Q: The target is a bacterial virulence protein: MNSEHEIVLYQVDNTNICVSVYYKDETFWLSQKVMAELFDCSTDNISLHLKNIFHEEELDETATTEIFSVVQREGTRDVTRKVKCYNLDAIIAVGYRVNSKKATRFRRMHLKRK

The starting antibody Fv, numbered sequentially along each chain, is: VH: DVQLQESGPGLVKPSQSLSLTCSVTGYDVYFIYRENWIRQFPGNKLEWMGYIGFSGTRVYNPSLKNRVSITRDTSKNQFFLKLNSVTAEDTARYYCTRRVARPLYWGQGTLVTVSA VL: DIVMTQSQKFMSTSVGDRVSITCKASQNIDDKLAWYQQKPGQSPKLLIYSASTRQTGVPDRFTGSGSGTDFTLTINNMKSEDLADYFCQQSNSFPYTFGAGTKLELK

Folding the sequences together gives this model.
Amino acid sequence: MNSEHEIVLYQVDNTNICVSVYYKDETFWLSQKVMAELFDCSTDNISLHLKNIFHEEELDETATTEIFSVVQREGTRDVTRKVKCYNLDAIIAVGYRVNSKKATRFRRMHLKRK
Amino acid sequence: DVQLQESGPGLVKPSQSLSLTCSVTGYDVYFIYRENWIRQFPGNKLEWMGYIGFSGTRVYNPSLKNRVSITRDTSKNQFFLKLNSVTAEDTARYYCTRRVARPLYWGQGTLVTVSA
Amino acid sequence: DIVMTQSQKFMSTSVGDRVSITCKASQNIDDKLAWYQQKPGQSPKLLIYSASTRQTGVPDRFTGSGSGTDFTLTINNMKSEDLADYFCQQSNSFPYTFGAGTKLELK
């Protein structure tokens, strides 16, 4: 294991939405699947937004993306899987692009910090 | 429109630390940004020094890795550059910038001279 | 580090001309190339990003082209206000790096 991480439940402010996140390097990391749950949209939609974010150079992929090695139980055996995850910068950037009620609530929470 | 203004001492002695402040004012409809420091040497050569992202991610030019620090005070809408152990070769015009989704905003730059 | 080379340090031109400024990357950077304009006494200004996309407010006479390692900024119908230094910058890999610049001058 080249990196340590924790799974943390995070409640989105003023909502009943809770997500499991990886915590590493003083920031949170989500897979595309978890982002799709967070923003109530398809994984394909998340993937498209990430592609556009990096192509438009809004964020640097290497600075905001990391591959986590996690152990998952499959049947009677543990299997190590590699999961691509995105840090808080990328998560917020996707949240500003997704057109959904959950994403609108997410954007309002981030605006309050400004 | 977003406006950026650099401030700090214009003269720094060798071996000391250079410290600059970037003050950010104005309206911005975009909330995804990276706040960079870029310097321009005599002869016009530009060098990217690093940035701090809106959630605190820091990225530095490896050529400056042990000398550079970028920090932020979000309550004052300011971000900072510290460059340690300066020499005459660090004499340059220092710019702060803010990259948002489309626009890139630059401050006017502040000249820092490193001289005994 | 990726070295960005602008082989022409100076270019002489006239109002109305078509001017092409080149930039070469030392390795493939896909389309992750920006062009900046810097007039005397001013900060650099972003003209083109992603090799060919004009920044909002930049006149149509500025066009960017190329991908991979070879890139070109073209100014059609050169105007006197276009006399400036022009820099390319890659954002494919850290550290971001700039070309040394090309200065447009009147003949």
């Amino acid at each position: 294991m080249n990196s340590e991480h924790e799974i943390v439940l995070y409640q989105v402010d003023n909502t009943n939405i809770c997500v499991s996140v990886y915590y590493k390097d003083e920031t949170f990391w989500l897979s595309q699947k978890v982002m799709a749950e967070l923003f109530d949209c398809s994984t394909d939609n998340i993937s498209l937004h990430l592609k556009n974010i990096f192509h438009e150079e809004e964020l640097d992929e290497t600075a905001t993306t990391e591959i986590f090695s996690v152990v998952q139980r499959e049947g009677t055996r543990d299997v190590t899987r590699k999961v691509k995850c995105y840090n808080l910068d990328a998560i917020i950037a996707v949240g500003y692009r997704v057109n959904s009620k959950k994403a609108t609530r997410f954007r309002r929470m981030h605006l309050k910090r400004k | 429109d977003v406006q950026l203004q650099e401030s700090g001492p214009g003269l720094v002695k060798p071996s000391q630390s250079l410290s600059l402040t970037c003050s950010v004012t104005g309206y911005d409809v975009y909330f995804i940004y990276r706040e960079n420091w870029i310097r321009q040497f005599p002869g016009n050569k530009l060098e990217w020094m690093g940035y701090i992202g809106f959630s605190g991610t820091r990225v530095y030019n490896p050529s400056l890795k042990n000398r550079v620090s970028i920090t932020r005070d979000t309550s004052k809408n300011q971000f900072f550059l510290k460059l340690n152990s300066v020499t005459a070769e660090d004499t340059a015009r220092y710019y702060c910038t803010r990259r948002v989704a489309r626009p890139l905003y630059w401050g006017q730059g502040t000249l820092v001279t490193v001289s005994a | 580090d990726i070295v960005m080379t602008q082989s022409q340090k100076f270019m002489s031109t006239s109002v109305g001309d078509r001017v092409s400024i080149t930039c070469k990357a030392s390795q493939n950077i896909d389309d992750k190339l920006a062009w900046y304009q810097q007039k005397p006494g001013q900060s650099p200004k972003l003209l083109i990003y992603s090799a060919s996309t004009r920044q909002t407010g930049v006149p149509d006479r500025f066009t960017g082209s190329g991908s991979g390692t070879d890139f070109t900024l073209t100014i059609n119908n050169m105007k006197s206000e276009d006399l400036a230094d022009y820099f390319c910058q890659q954002s494919n890999s850290f550290p971001y790096t700039f070309g040394a610049g090309t200065k447009l001058e009147l003949k």

A: Every structure and outcome here reflects a model's prediction of the interface rather than a laboratory measurement.

Q: How does the first candidate, VL K32R/F94L, fare?

A: It underperforms the starting design in silico. VL K32 in CDR-L1 originally rests against target E57, and VL F94 in CDR-L3 against D60 and A63. Charge and hydrophobicity are preserved, yet no reliable pose emerges, and neither mutation can be singled out.

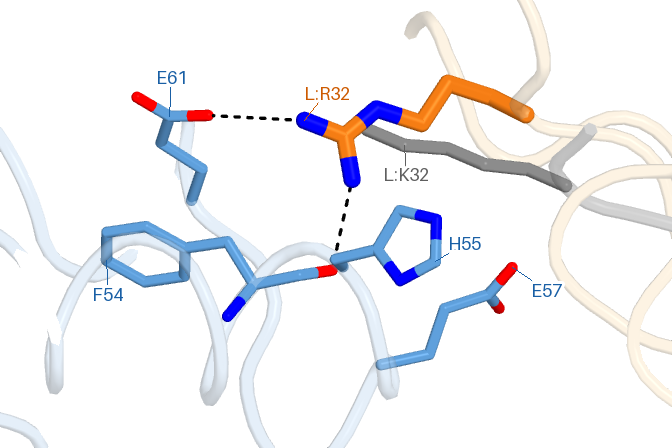
VL K32R near target F54, H55, E57 and E61, with the old side chain gray, the new one orange and target residues blue. In every panel, a dashed line is a polar contact in that particular model; some don't hold up in repeat predictions, and the text doesn't count them.

Q: What about VH V59L with VL Y96I?

A: The pair is predicted to be harmful. VH V59 in CDR-H2 only grazes target A63, while VL Y96 in CDR-L3 lies against target D60 and hydrogen bonds to it. Isoleucine cannot make that bond, a plausible cost, but the placement is uncertain and both mutations remain suspects.

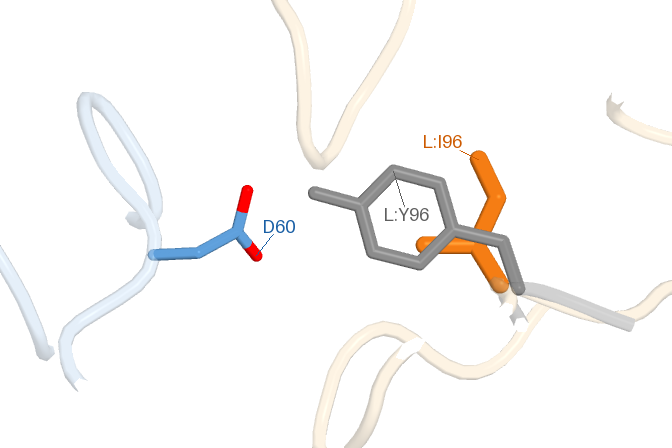
VL Y96I beside target D60, overlaid on the starting pose.

Q: And VH G53S, in CDR-H2?

A: It underperforms in silico. The glycine makes marginal contact with target D89. Serine offers a hydroxyl that could suit an aspartate, but the model cannot place this candidate with confidence, and the contacts don't explain why.

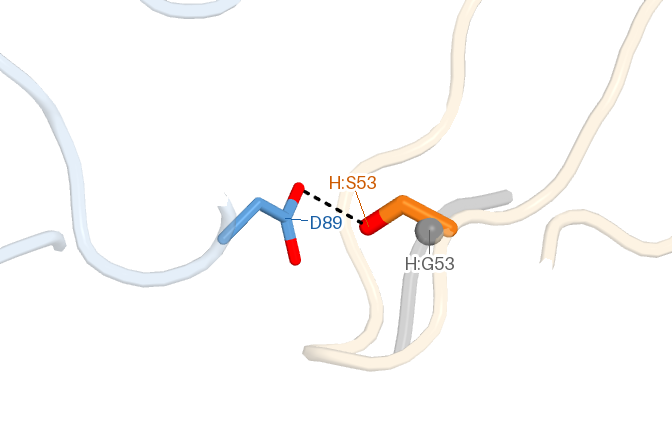
VH G53S beside target D89.

Q: What does VH R34Q do in CDR-H1?

A: The prediction is that it harms the design. The arginine hydrogen bonds to the backbone of target E57 and E58 and forms a salt bridge with D60. Glutamine is shorter and neutral, so it probably cannot hold this acidic loop in the same way; no dependable pose results.

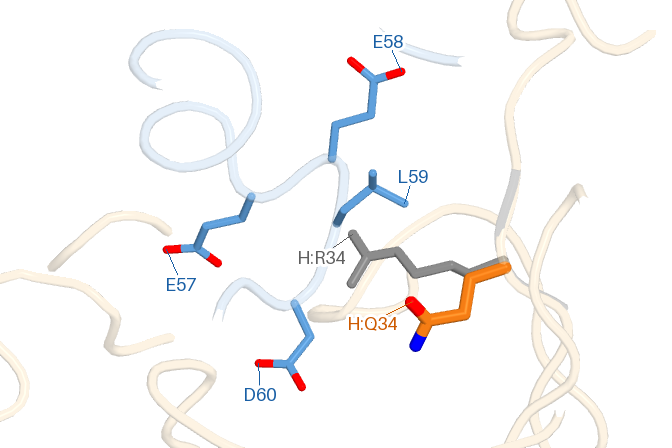
VH R34Q with target E57, E58, L59 and D60.

Q: How does VH R98D with VL D31H compare?

A: This candidate underperforms in silico. VH R98 in CDR-H3 sits near the like-charged target K114, so aspartate could relieve repulsion. However, VL D31 in CDR-L1, which hydrogen bonds to target H55, changes too. The complex becomes uncertain, and the effects cannot be separated.

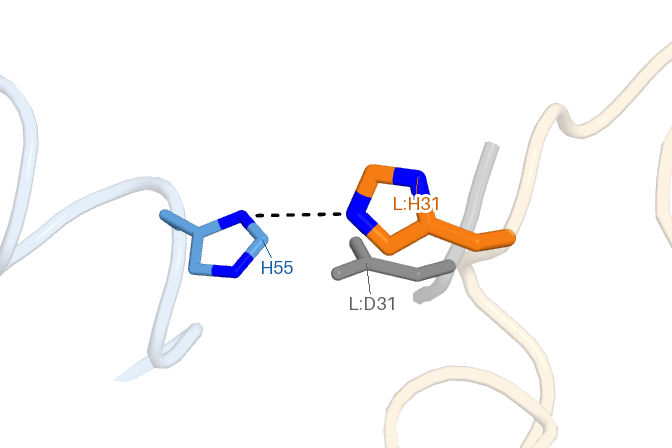
VL D31H beside target H55.

Q: What happens with VL F94W?

A: Tryptophan is predicted to be harmful here. Its larger ring may not fit where phenylalanine lies against target D60 and A63, though there is no trustworthy pose to confirm that.

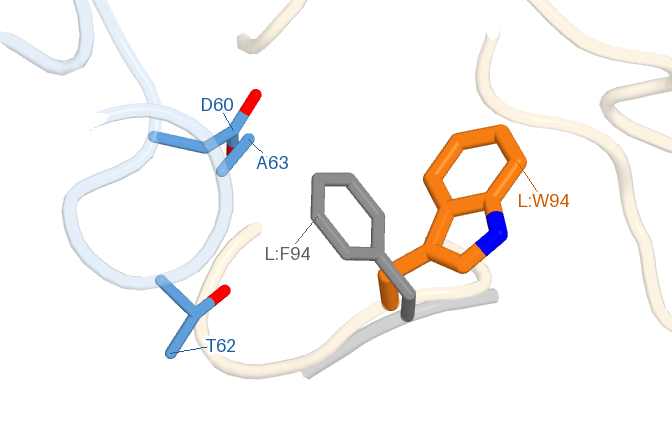
VL F94W overlaid on the starting pose, with target D60, T62 and A63.

Q: And VH R34Y together with VL D31Q?

A: Together they underperform in silico, with no clear placement. Tyrosine cannot supply the salt bridge to target D60, and glutamine alters the partner of target H55. Losing the VH arginine fits the earlier R34Q result, but the VL mutation may also contribute.

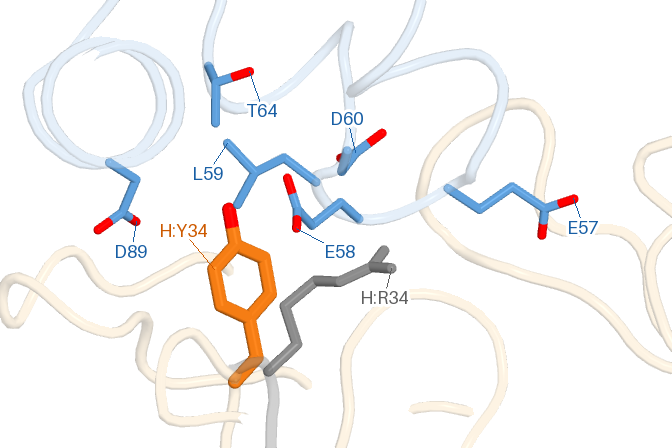
VH R34Y among target E57, E58, L59, D60, T64 and D89.

Q: What about VH F31L in CDR-H1?

A: It is predicted to be harmful. Phenylalanine leans on target L111. Leucine remains hydrophobic but is smaller and may cover that surface less well, a tentative reading since the pose is unresolved.

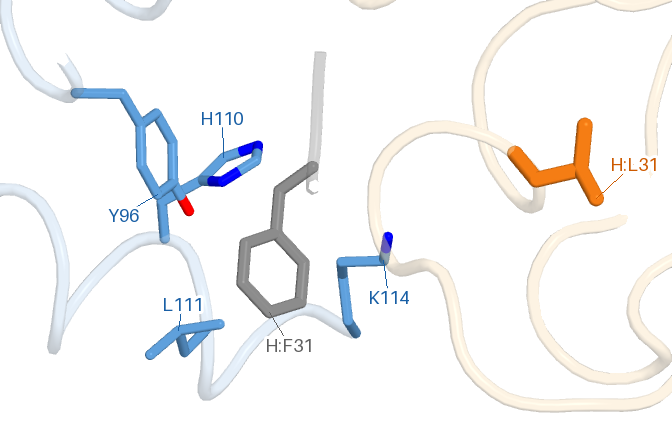
VH F31L overlaid on the starting pose, near target Y96, H110, L111 and K114.

Q: How does VL S91I do in CDR-L3?

A: In silico, it underperforms. Serine hydrogen bonds to target E57, whereas isoleucine would put nonpolar bulk beside that carboxylate. This mismatch may be why the model finds no convincing arrangement.

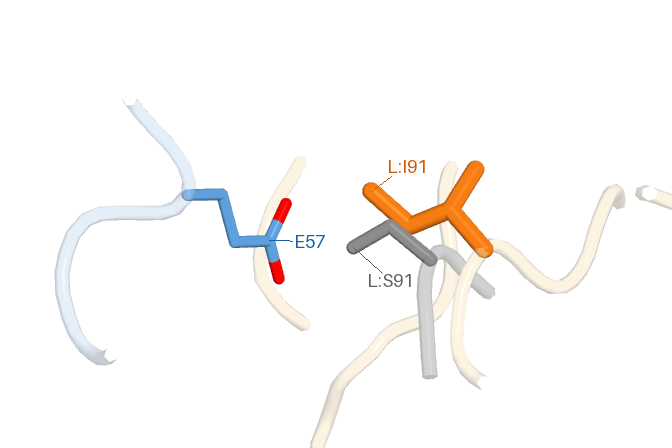
VL S91I beside target E57.

Q: What is the outcome for VH F54L in CDR-H2?

A: This mutation is predicted to be harmful. The ring packs against D89 and I92 on a target helix, and leucine may be a poor substitute for its broad, flat face. The candidate's placement is too uncertain to say more.

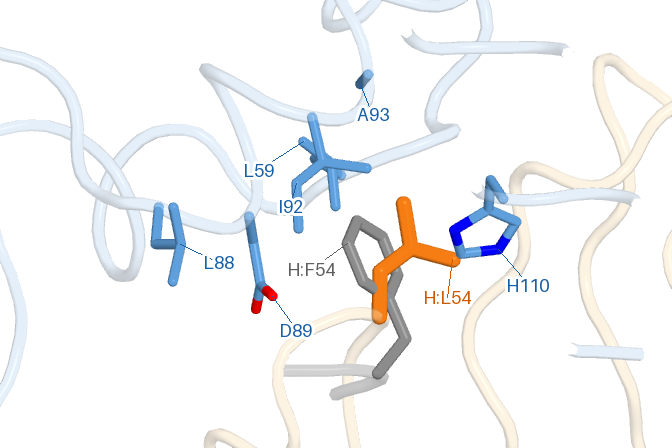
VH F54L with target L59, L88, D89, I92, A93 and H110.

Q: And VL F94A?

A: Alanine underperforms in silico and yields no reliable pose. It removes the ring that covers target D60 and A63. Taken with the tryptophan result, this suggests a fairly specific size requirement. The start is still the working design.

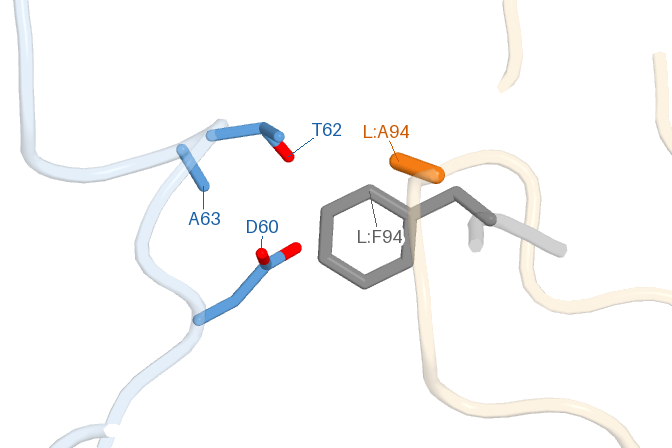
VL F94A near target D60, T62 and A63.

Q: What comes of VH G53S with VL Y96R?

A: This candidate outperforms the start in silico by a wide margin and becomes the working design. VL R96 replaces tyrosine's hydrogen bond and packing with a salt bridge to target D60, and VH S53 hydrogen bonds to target D89. Meanwhile, VH I32 loses contact with target I92, and VH S55 loses its backbone hydrogen bond to D89.

Since G53S alone underperforms, the arginine appears to make the difference, plausibly by complementing the acidic loop. Whether it needs the serine alongside it is untested.

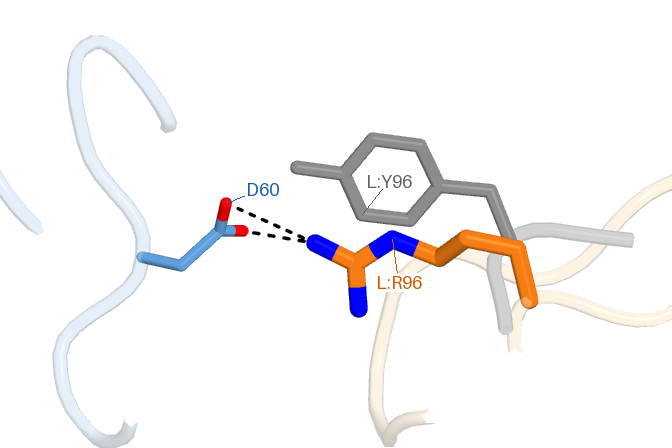
VL Y96R beside target D60.

Q: From there, what does VH S53K/F54L do?

A: It is predicted to be very harmful, and the pose becomes unreliable. The mutations remove both the serine that bonds to target D89 and the ring that packs on D89 and I92. Lysine could pair with aspartate but may be too long here. F54L also underperforms in the starting background, so lysine cannot be assigned the blame.

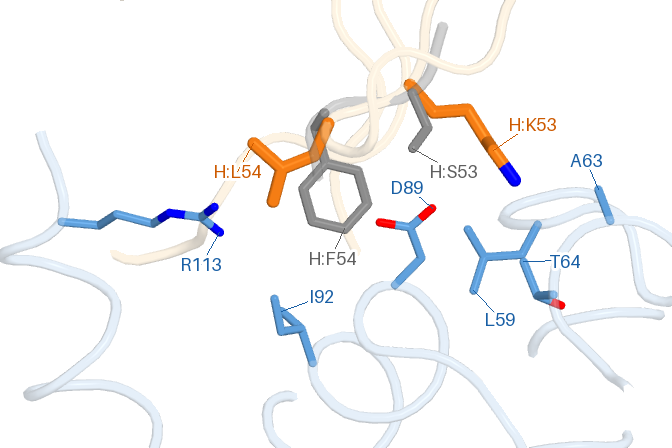
VH S53K/F54L with target L59, A63, T64, D89, I92 and R113.

Q: What about VH F31P/S53A?

A: The pair is predicted to be harmless, about level with the working design, and is not kept. VH F31 by now packs on target Y96 and H110; proline retains only Y96. Alanine gives up the hydrogen bond to target D89, while VH S55 regains its backbone bond there. VH R99 also loses a salt bridge to target E57. These changes may offset one another, but neither the ring nor the hydroxyl looks indispensable in this combination.

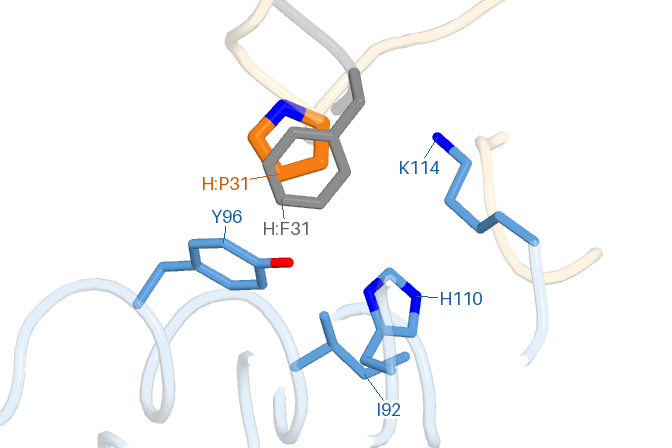
VH F31P near target I92, Y96, H110 and K114.

Q: How does VH S55T fare in CDR-H2?

A: It is predicted to be helpful and joins the working design. Like serine, threonine packs on target L88 and hydrogen bonds to D89, but it also packs against D89. Its extra methyl probably improves the fit without sacrificing the hydroxyl.

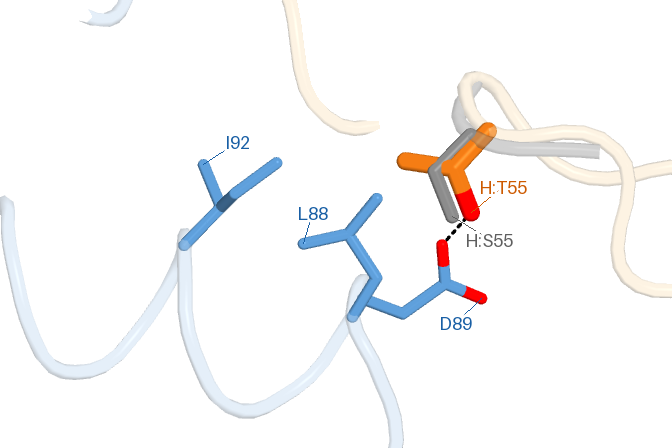
VH S55T with target L88, D89 and I92.

Q: And VL K32R on its own?

A: It performs about equally in silico, so lysine stays. Both side chains hydrogen bond to the backbone of target H55 and rest against E57. Arginine adds packing on H55 without a clear benefit, suggesting that either long, positive residue serves in this background.

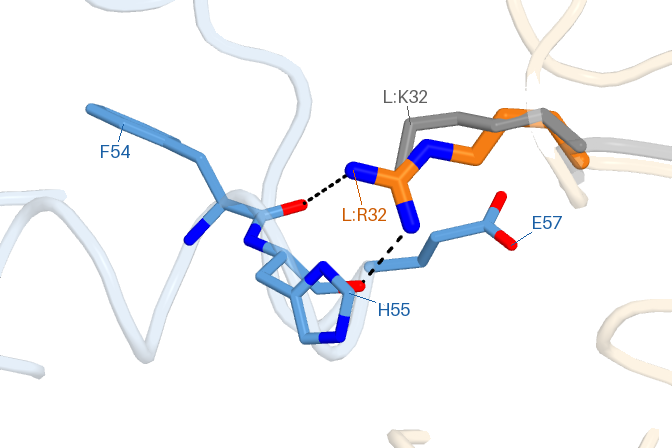
VL K32R near target F54, H55 and E57.

Q: What does VH I32K do in CDR-H1?

A: It underperforms badly in silico. Isoleucine nestles against target E58, L59 and A93. Despite the nearby glutamate, lysine probably brings charge into a partly hydrophobic spot that suits a compact, branched side chain. No credible pose remains to check this.

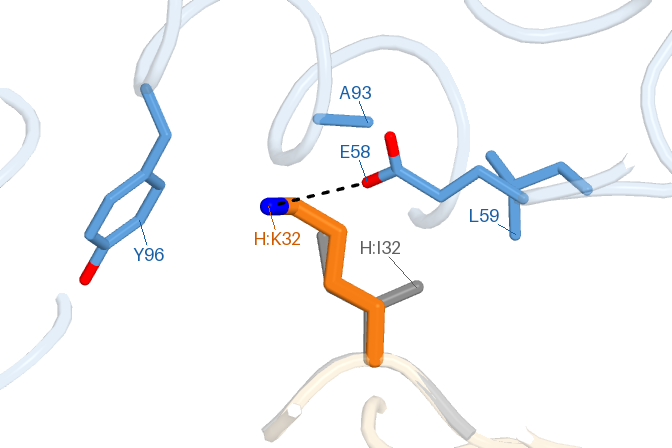
VH I32K among target E58, L59, A93 and Y96.

Q: What about VH A101K in CDR-H3?

A: This candidate outperforms the working design in silico and replaces it. Alanine scarcely reaches target E56 and E58, whereas lysine forms a salt bridge with E56 and packs along E58. Those gains seem to outweigh its closeness to the positive target R97 and the loss of VL K32's hydrogen bond to the H55 backbone.

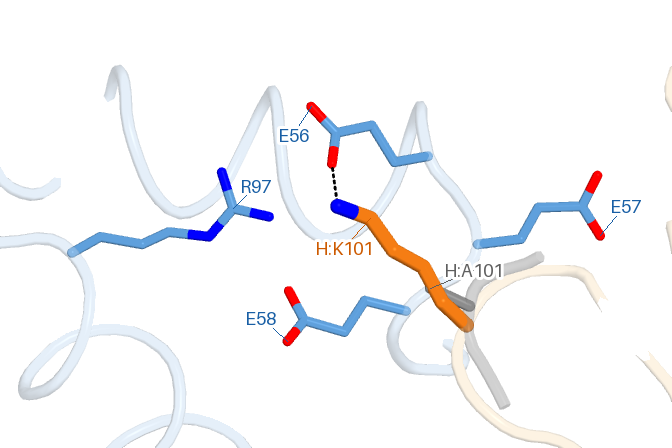
VH A101K with target E56, E57, E58 and R97.

Q: Which design is best overall?

A: The one carrying VH G53S/S55T/A101K and VL Y96R. It far outperforms the start in silico and has a confidently modelled interface: VH: DVQLQESGPGLVKPSQSLSLTCSVTGYDVYFIYRENWIRQFPGNKLEWMGYISFTGTRVYNPSLKNRVSITRDTSKNQFFLKLNSVTAEDTARYYCTRRVKRPLYWGQGTLVTVSA VL: DIVMTQSQKFMSTSVGDRVSITCKASQNIDDKLAWYQQKPGQSPKLLIYSASTRQTGVPDRFTGSGSGTDFTLTINNMKSEDLADYFCQQSNSFPRTFGAGTKLELK

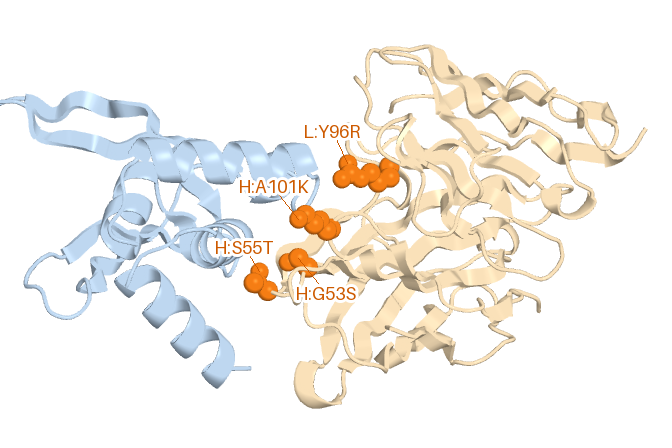
The final complex, with the target pale blue, the binder pale orange and side chains that differ from the start as orange spheres.

Q: What does this target want from a binder?

A: The predictions favor positive charge and hydrogen bond donors around the target's acidic stretch from E56 to D60. VH R34 and VL R96 form salt bridges with D60, VH R99 with E57, and VH K101 with E56. Hydroxyls complete the network: VH Y30 to E58, VH Y51 to D60 and VL S91 to E57.

Around target D89, the predictions favor small hydroxyl side chains at VH 53, 55 and 57, with threonine preferred to serine at 55 and some latitude at 53. Hydrophobic packing comes from VH I32 on target L59 and A93, VH F54 on I92, VL F94 on A63 and the more negotiable VH F31 on I92, Y96 and H110.

They argue against removing the arginine at VH 34, putting nonpolar bulk at VL 91, shrinking the ring at VH 54 or resizing the one at VL 94. Positive charge is favored where it can reach a carboxylate, but lysine should be avoided at the hydrophobic contact made by VH I32.